# Tuning an antibody Fv against SD3-1

The target is Arabidopsis thaliana G-type lectin S-receptor-like serine/threonine-protein kinase SD3-1.

Target sequence: EIQLGSKLVVGENTLWVSNNGDFALGFFNPPGLLNRFSIGIWFNSNSIPYDQRKVVWVAGAGVVVSDNSSYFELTRNGELVLFDSLLGVPVWNSKTNRFSVSSALLRDDGNLVLLKDREEIVWQSFG

Starting Fv, with heavy (HC) and light (LC) chains each numbered sequentially: VH: QVQLQESGPGLVKPSQTLSLTCSFSGFSLSSRGYYVGWIRQPSGKGLEWLAHIYYSGSTYYNPSLKSRLTISKDTSKNQVSLKITSVTAADTAVYFCARVRYDWFRGYSSMDVWGQGTLVTVSS VL: DIQMTQSTSSLSASVGDRVTITCRASQSISNYLSWYQQKPGKAVKLLIYDASNLETGVPSRFSGSGSGTDYTLTISSLQQEDFATYFCQQYDNYPLTFGQGTKLEIK

Modelled complex:
């Protein structure tokens, strides 16, 4: 379960992983772009190379950030924010700051959900 | 084991179209992982990137030459072709093709295997 | 366009010398930089990628360093086969651009 304040940073190669390990959320380089990174969810089998893994969702329909410690954060206000540190601005957010989000979960079906009271889904990536 | 080989006309007259072919072995453009690109080097000068093509068919061109360049692939033959229209003496160079490595997390990395190059001279 | 400058076009050195070749980018390229070796009549060879990573099969006497705009290639003990021209190349942004090269010659 992903706690408020959790952050992924370009270049640190950290991932949010589902409980069964089948899905991962992280930064990746969309092919044909240089120094540009998206947040995506992909099927994450240890037996399948990253270049063959299928992406099932991309934040903001493929918005990108540069490599300058740009980050993706679940803020303490319950928003998912993709921030471009070179430009100094957020490029996408979930718009959930008023939803009383307590945590996030990458489910075993690959759906990223924001939870109220650790139970109620108030936002989801597949919706 | 990975090899790339350029072939071209050697001599081209000004205003004509230059056609180059890169034949390669030991890898394929049938799945993600690589691009194939073209680079040229005029005599005694530096290297200039021209274009590259991805397995999907997506193409990327140096904007300074984009109006004159066409890159294409034939995946079944393991070939990539480059055409340059309306050539002048400034297009005289050794032309290289190269494999370009793609990494999921870091992205476009570098040109990890090159051909030996083929000289093209533009002369009347 | 990002300009890559190798301020030294030619260096003379002897076998066994430590050699440093520099490359400067016109803007920060966040370590998106490769070094290549070119000999006449031979395919260009990748030495270093991502500024400091040694390509498989390249001798450990080659190393890369730098950050931001300033990058170096170092050969710790020059061998006879290392006399060649060396190019840096950035891949931070299109178009891909190369330095003009540094030719390393026998002293």
């Amino acid at each position: 379960e992903i706690q408020l304040g959790s952050k992924l940073v370009v270049g640190e190669n950290t991932l949010w992983v589902s409980n069964n390990g089948d899905f991962a959320l992280g930064f990746f380089n969309p092919p044909g772009l240089l120094n540009r990174f998206s947040i995506g969810i992909w099927f994450n089998s240890n037996s399948i190379p990253y270049d063959q893994r299928k992406v099932v969702w991309v934040a903001g329909a493929g918005v990108v950030v540069s490599d300058n410690s740009s980050y993706f954060e679940l803020t303490r206000n319950g928003e998912l924010v993709l921030f471009d540190s070179l430009l100094g601005v957020p490029v996408w957010n979930s718009k959930t700051n008023r939803f009383s989000v307590s945590s996030a979960l990458l489910r075993d079906d690959g759906n990223l959900v924001l939870l109220k009271d650790r139970e109620e889904i108030v936002w989801q990536s597949f919706g | 084991q990975v090899q790339l080989q350029e072939s071209g006309p050697g001599l081209v007259k000004p205003s004509q179209t230059l056609s180059l072919t890169c034949s390669f072995s030991g890898f394929s453009l049938s799945s993600r992982g690589y691009y194939v690109g073209w680079i040229r080097q005029p005599s005694g000068k530096g290297l200039e990137w021209l274009a590259h093509i991805y397995y999907s068919g997506s193409t990327y061109y140096n904007p300074s030459l984009k109006s004159r360049l066409t890159i294409s692939k034939d995946t079944s033959k393991n070939q990539v072709s480059l055409k340059i229209t309306s050539v002048t003496a400034a297009d005289t160079a050794v032309y290289f093709c190269a494999r370009v490595r793609y990494d999921w997390f870091r992205g476009y990395s570098s040109m990890d295997v090159w051909g030996q190059g083929t000289l093209v001279t533009v002369s009347s | 366009d990002i300009q890559m400058t190798q301020s030294t076009s030619s260096l003379s050195a002897s076998v066994g010398d430590r050699v440093t070749i520099t490359c400067r980018a016109s803007q920060s390229i966040s370590n998106y930089l490769s070094w290549y070796q070119q000999k006449p009549g031979k395919a260009v060879k990748l030495l270093i990628y991502d500024a400091s990573n040694l390509e498989t099969g390249v001798p450990s006497r080659f190393s890369g360093s730098g950050s931001g705009t300033d990058y170096t290639l170092t050969i710790s003990s020059l061998q006879q086969e290392d006399f060649a021209t060396y190019f840096c190349q950035q891949y931070d942004n299109y178009p891909l651009t190369f330095g003009q090269g540094t030719k390393l010659e026998i002293k």

All structures here are computed, so read every effect on binding as a prediction, not a measurement.

## Variant 1

Q: What does HC p.His52Tyr/p.Ser58Ile/p.Ser109Thr do to the starting design?

A: The modelled interface deteriorates, and the start remains the current lead. None of the original residues has a steady contact, and among the replacements only HC Tyr52 grazes the target, at Leu34. Nearby, contacts form with target Pro49 and Asp51 while others with Pro31 and Gly32 disappear, possibly a poor trade.

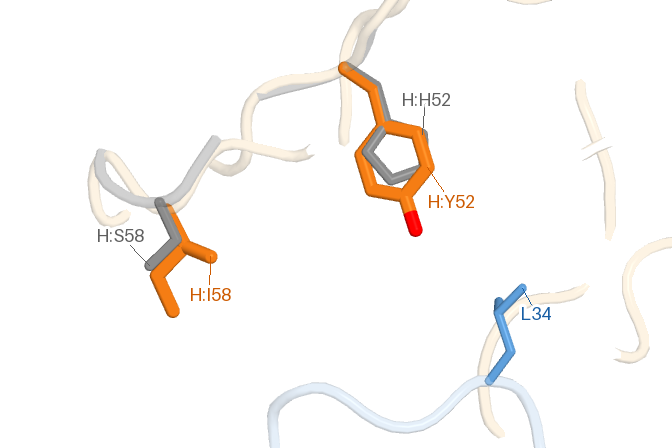
HC p.His52Tyr/p.Ser58Ile near target Leu34, with old side chains overlaid in gray, new ones in orange and the target in blue. The close-ups each come from a single predicted structure, whose polar contacts are dashed; the text goes by what most predictions agree on, which may be fewer bonds.

## Variant 2

Q: How does HC p.Ser31Thr/p.Tyr60Ser with LC p.Asn93Asp fare?

A: Predicted binding is about the same, so the current lead stays. HC Ser60 gives up the tyrosine's packing against target Gly32, suggesting that the ring is dispensable. HC position 31 still lacks a steady contact, and LC position 93 only skims the target.

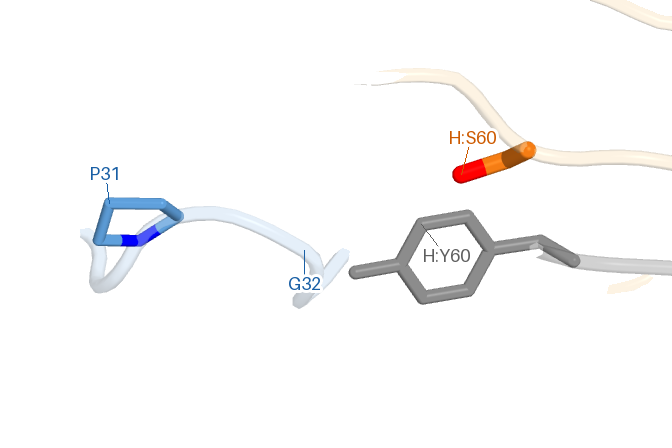
HC p.Tyr60Ser beside target Pro31 and Gly32.

## Variant 3

Q: What follows from HC p.Ser109Thr/p.Ser110Ala in CDR-H3?

A: This is probably a poorer predicted binder and is set aside. Neither position holds the target before or after, so any effect is presumably indirect. LC Leu96 gains packing against target Leu34, but HC Tyr102 loses target Pro31 and LC Tyr32 loses target Asp67.

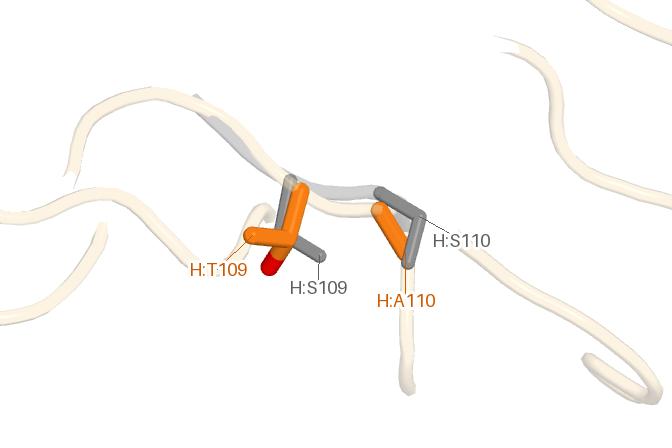
HC p.Ser109Thr/p.Ser110Ala, old overlaid on new, with no target residue close enough to draw.

## Variant 4

Q: Suppose HC p.Tyr60Ser comes with LC p.Asp50Ala/p.Leu96Phe?

A: The variant is a far poorer predicted binder and is dropped. In the current lead, HC Tyr60 rests against target Gly32, LC Leu96 grazes target Leu34, and LC Asp50 has no steady partner. The variant cannot be placed reliably, leaving no new contacts to compare. Variant 2 tolerates HC Ser60, so suspicion falls on the LC pair, without singling out either mutation.

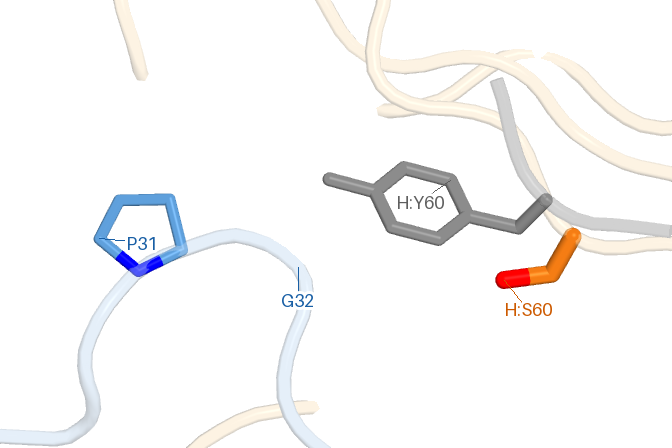
HC p.Tyr60Ser with target Pro31 and Gly32.

## Variant 5

Q: And HC p.Tyr60Ser/p.Ser109Tyr/p.Ser110Gly?

A: The modelled interface holds level, and the current lead stands. HC positions 60 and 35 lose their contacts with target Gly32, but HC Tyr54 shifts onto it from target Pro31, perhaps compensating. HC positions 109 and 110 still find no steady partner.

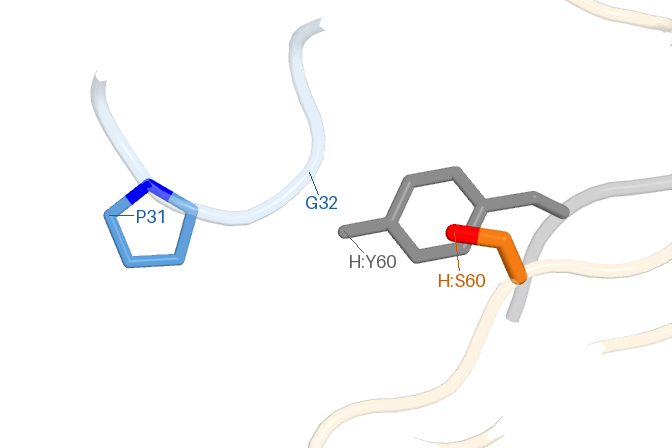
Target Pro31 and Gly32 next to HC p.Tyr60Ser.

## Variant 6

Q: What does LC p.Asp92Asn do in CDR-L3?

A: It gives a better predicted binder, which becomes the current lead. Both side chains hydrogen-bond to target Asn35, although only aspartate also packs against it. The contacts alone do not explain the gain. A neutral amide may be cheaper to shield from water, or better suited to a patch that includes the acidic target Asp67.

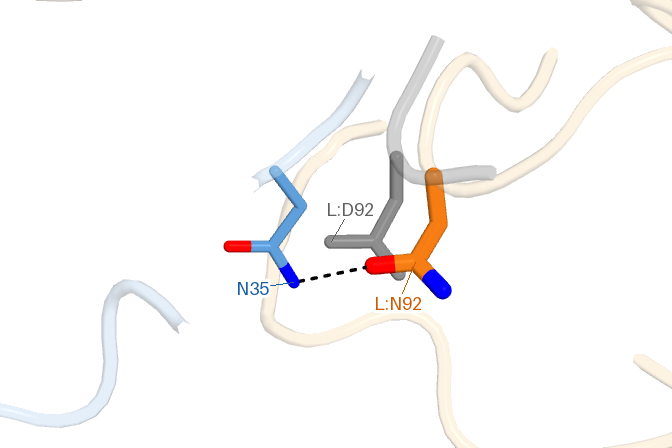
LC p.Asp92Asn beside target Asn35.

## Variant 7

Q: How does HC p.Ser31Thr behave alone?

A: The modelled interface deteriorates, so serine stays. This CDR-H1 serine brushes target Asp51 and Gln52, whereas threonine makes no steady contact. The LC actually gains contacts with target Phe37 and Asp67, so the cause is unclear.

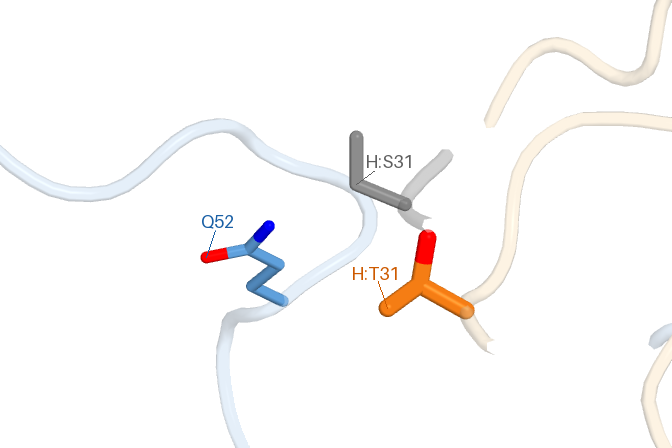
HC p.Ser31Thr near target Gln52.

## Variant 8

Q: What about HC p.Tyr60Asn in CDR-H2?

A: This is a slightly better predicted binder and takes over as the current lead. Tyrosine lies against target Gly32, while asparagine hardly reaches it. A smaller polar group may suit the exposed backbone there, though no new bond accounts for the gain.

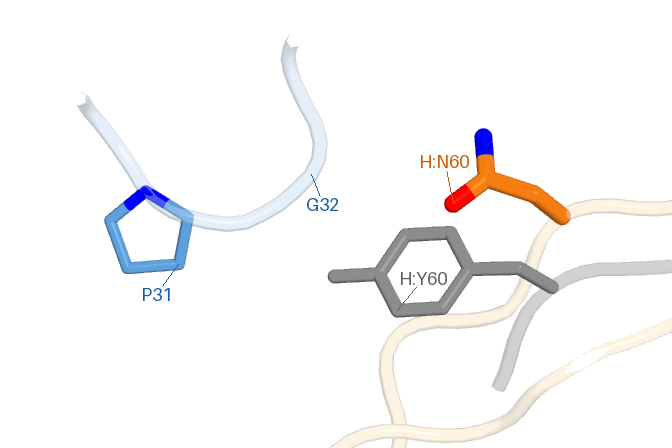
HC p.Tyr60Asn beside target Pro31 and Gly32.

## Variant 9

Q: What happens with HC p.Tyr102Glu and LC p.Tyr32Gln together?

A: The modelled interface deteriorates sharply, and neither is kept. HC Tyr102 hydrogen-bonds to the backbone of target Asn29 and packs against Asn29 and Pro31, while glutamate merely grazes Pro31. LC Tyr32 lies against target Asn35 and Asp67 and hydrogen-bonds to the latter, while glutamine only brushes Asn35. Losing rings that combine packing with hydrogen bonding is the likely cause, though the two effects cannot be separated.

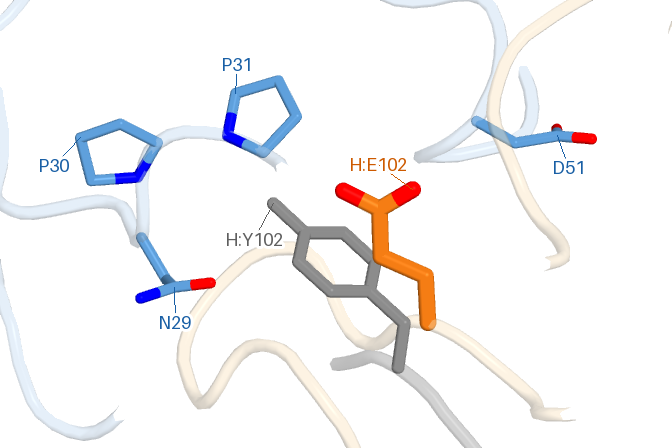
HC p.Tyr102Glu among target Asn29, Pro30, Pro31 and Asp51.

## Variant 10

Q: Where does HC p.Arg32Ser/p.Ser58Ile take the design?

A: The modelled interface improves, making this the current lead. HC Arg32 hydrogen-bonds to the backbone of target Asp51 and Arg53, and the shorter serine still bonds to Asp51. HC Ile58 adds nonpolar packing against target Pro31, where serine has none. HC Asn60 and LC Tyr94 also gain hydrogen bonds to the backbone of target Gly32. A closer fit around this loop may explain the result, but the credit belongs to the pair.

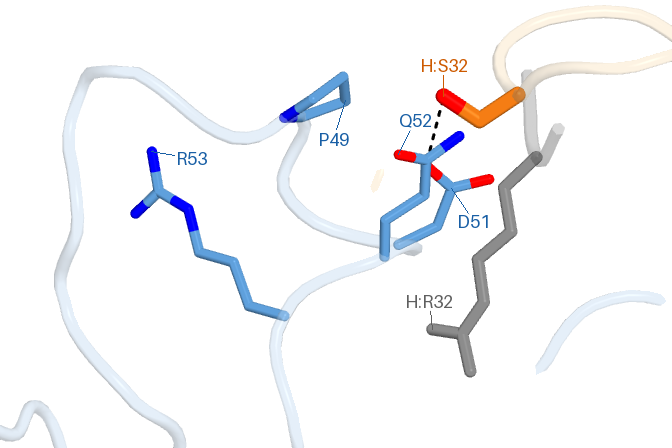
HC p.Arg32Ser with target Pro49, Asp51, Gln52 and Arg53.

## Variant 11

Q: What does HC p.Ser31Thr/p.Ser109Thr do in this background?

A: Predicted binding hardly moves, and the current lead is retained. HC position 31 goes from grazing target Gln52 to bonding with it through its own backbone, but HC Ser32 lets go of target Asp51, perhaps cancelling the benefit. HC position 109 still has no steady contact.

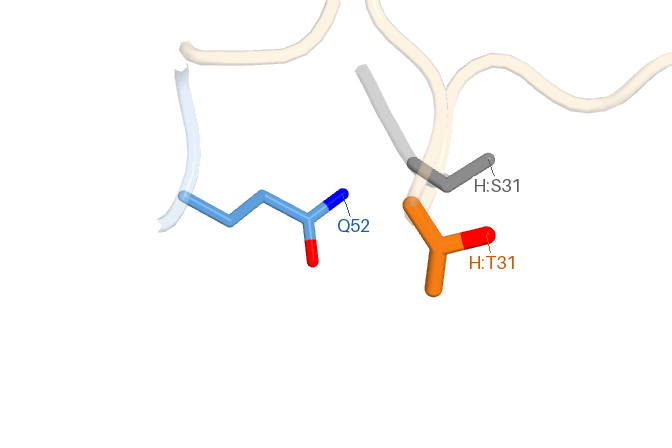
HC p.Ser31Thr beside target Gln52.

## Variant 12

Q: How about HC p.Val100Ile/p.Ser109Thr?

A: The modelled interface improves slightly, and both mutations join the current lead. Neither CDR-H3 position steadily touches the target before or after. The extra bulk might support the loop's shape, but the contacts offer no explanation.

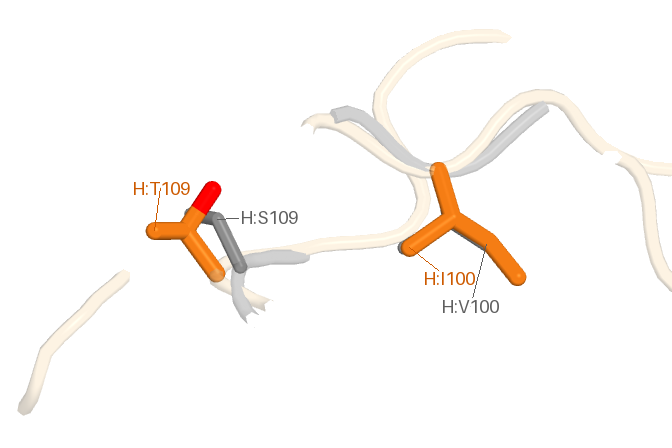
HC p.Val100Ile/p.Ser109Thr, with no target residue near enough to show.

## Variant 13

Q: What comes of HC p.Arg106Lys?

A: It is a comparable predicted binder, so arginine stays. Both residues form a salt bridge with target Asp67, suggesting that either positive group can serve here.

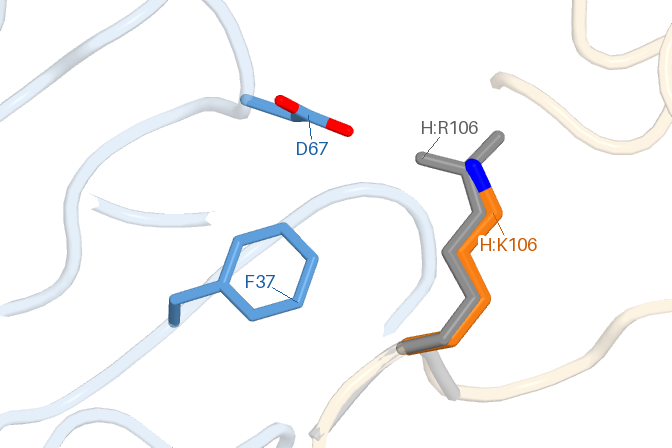
HC p.Arg106Lys near target Phe37 and Asp67.

## Variant 14

Q: How does HC p.Ser31Thr/p.Tyr35Trp/p.Ser110Ala compare?

A: Predicted binding is essentially unchanged, and nothing is carried forward. HC Trp35 replaces tyrosine's hydrogen bond to the backbone of target Gly32 with packing against Pro31 and Gly32, plausibly an even exchange. HC position 31 still skims target Gln52, and HC position 110 remains unengaged.

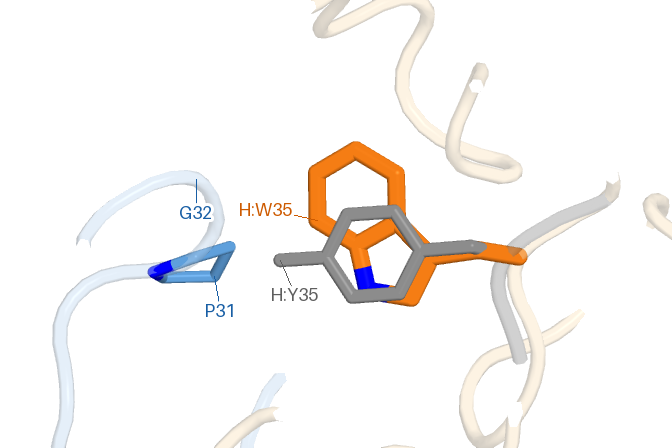
HC p.Tyr35Trp beside target Pro31 and Gly32.

## Variant 15

Q: What is the effect of LC p.Tyr94Asp?

A: A slightly poorer predicted binder results, so tyrosine stays. Aspartate keeps the packing against target Leu34 but loses both the packing and the backbone hydrogen bond at target Gly32. It is probably too short to span the two sites.

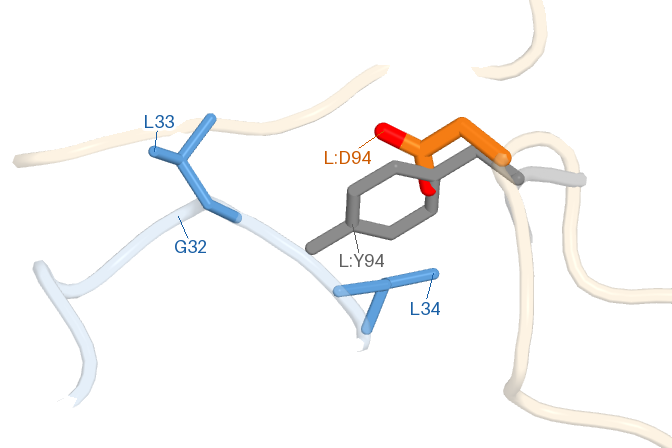
LC p.Tyr94Asp with target Gly32, Leu33 and Leu34.

## What the predictions favor

The best design is variant 12, a far better predicted binder than the start. It carries HC p.Arg32Ser/p.Ser58Ile/p.Tyr60Asn/p.Val100Ile/p.Ser109Thr and LC p.Asp92Asn.

Final sequence: VH: QVQLQESGPGLVKPSQTLSLTCSFSGFSLSSSGYYVGWIRQPSGKGLEWLAHIYYSGITNYNPSLKSRLTISKDTSKNQVSLKITSVTAADTAVYFCARIRYDWFRGYTSMDVWGQGTLVTVSS VL: DIQMTQSTSSLSASVGDRVTITCRASQSISNYLSWYQQKPGKAVKLLIYDASNLETGVPSRFSGSGSGTDYTLTISSLQQEDFATYFCQQYNNYPLTFGQGTKLEIK

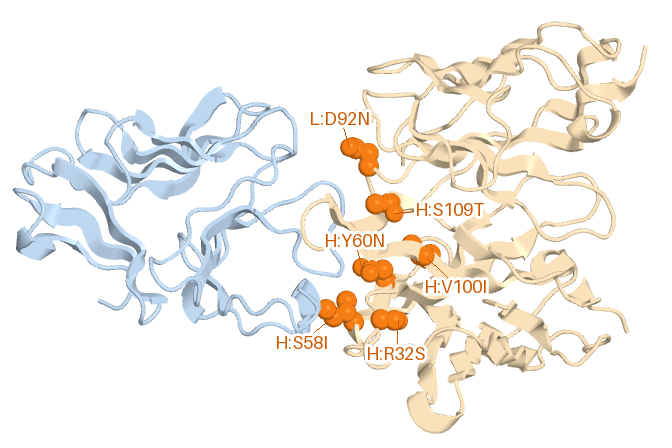
The whole final complex, with the target pale blue, the binder pale orange and side chains that differ from the start as orange spheres.

The modelled interface centres on an aromatic CDR-H3. HC Trp104 and Phe105 cover the patch around target Trp42 and Tyr50, and HC Tyr108 meets target Leu34, although no variant tests these three. HC Tyr102 holds target Asn29 and Pro31, while arginine or lysine at HC position 106 pairs with target Asp67.

Around target Pro31 and Gly32, the predictions favor nonpolar packing from HC Tyr54 and Ile58, combined with hydrogen bonds to the target backbone from HC Tyr35, HC Asn60 and LC Tyr94. Near target Asn35, they favor a neutral amide at LC position 92 alongside LC Tyr32. A small polar residue at HC position 32 does well when paired with HC Ile58.

The predictions argue against replacing HC Tyr102 and LC Tyr32 together with nonaromatic polar residues, placing aspartate at LC position 92 or 94, and introducing HC Thr31 alone. LC p.Asp50Ala/p.Leu96Phe also warrants caution, although it is tested only alongside HC Ser60.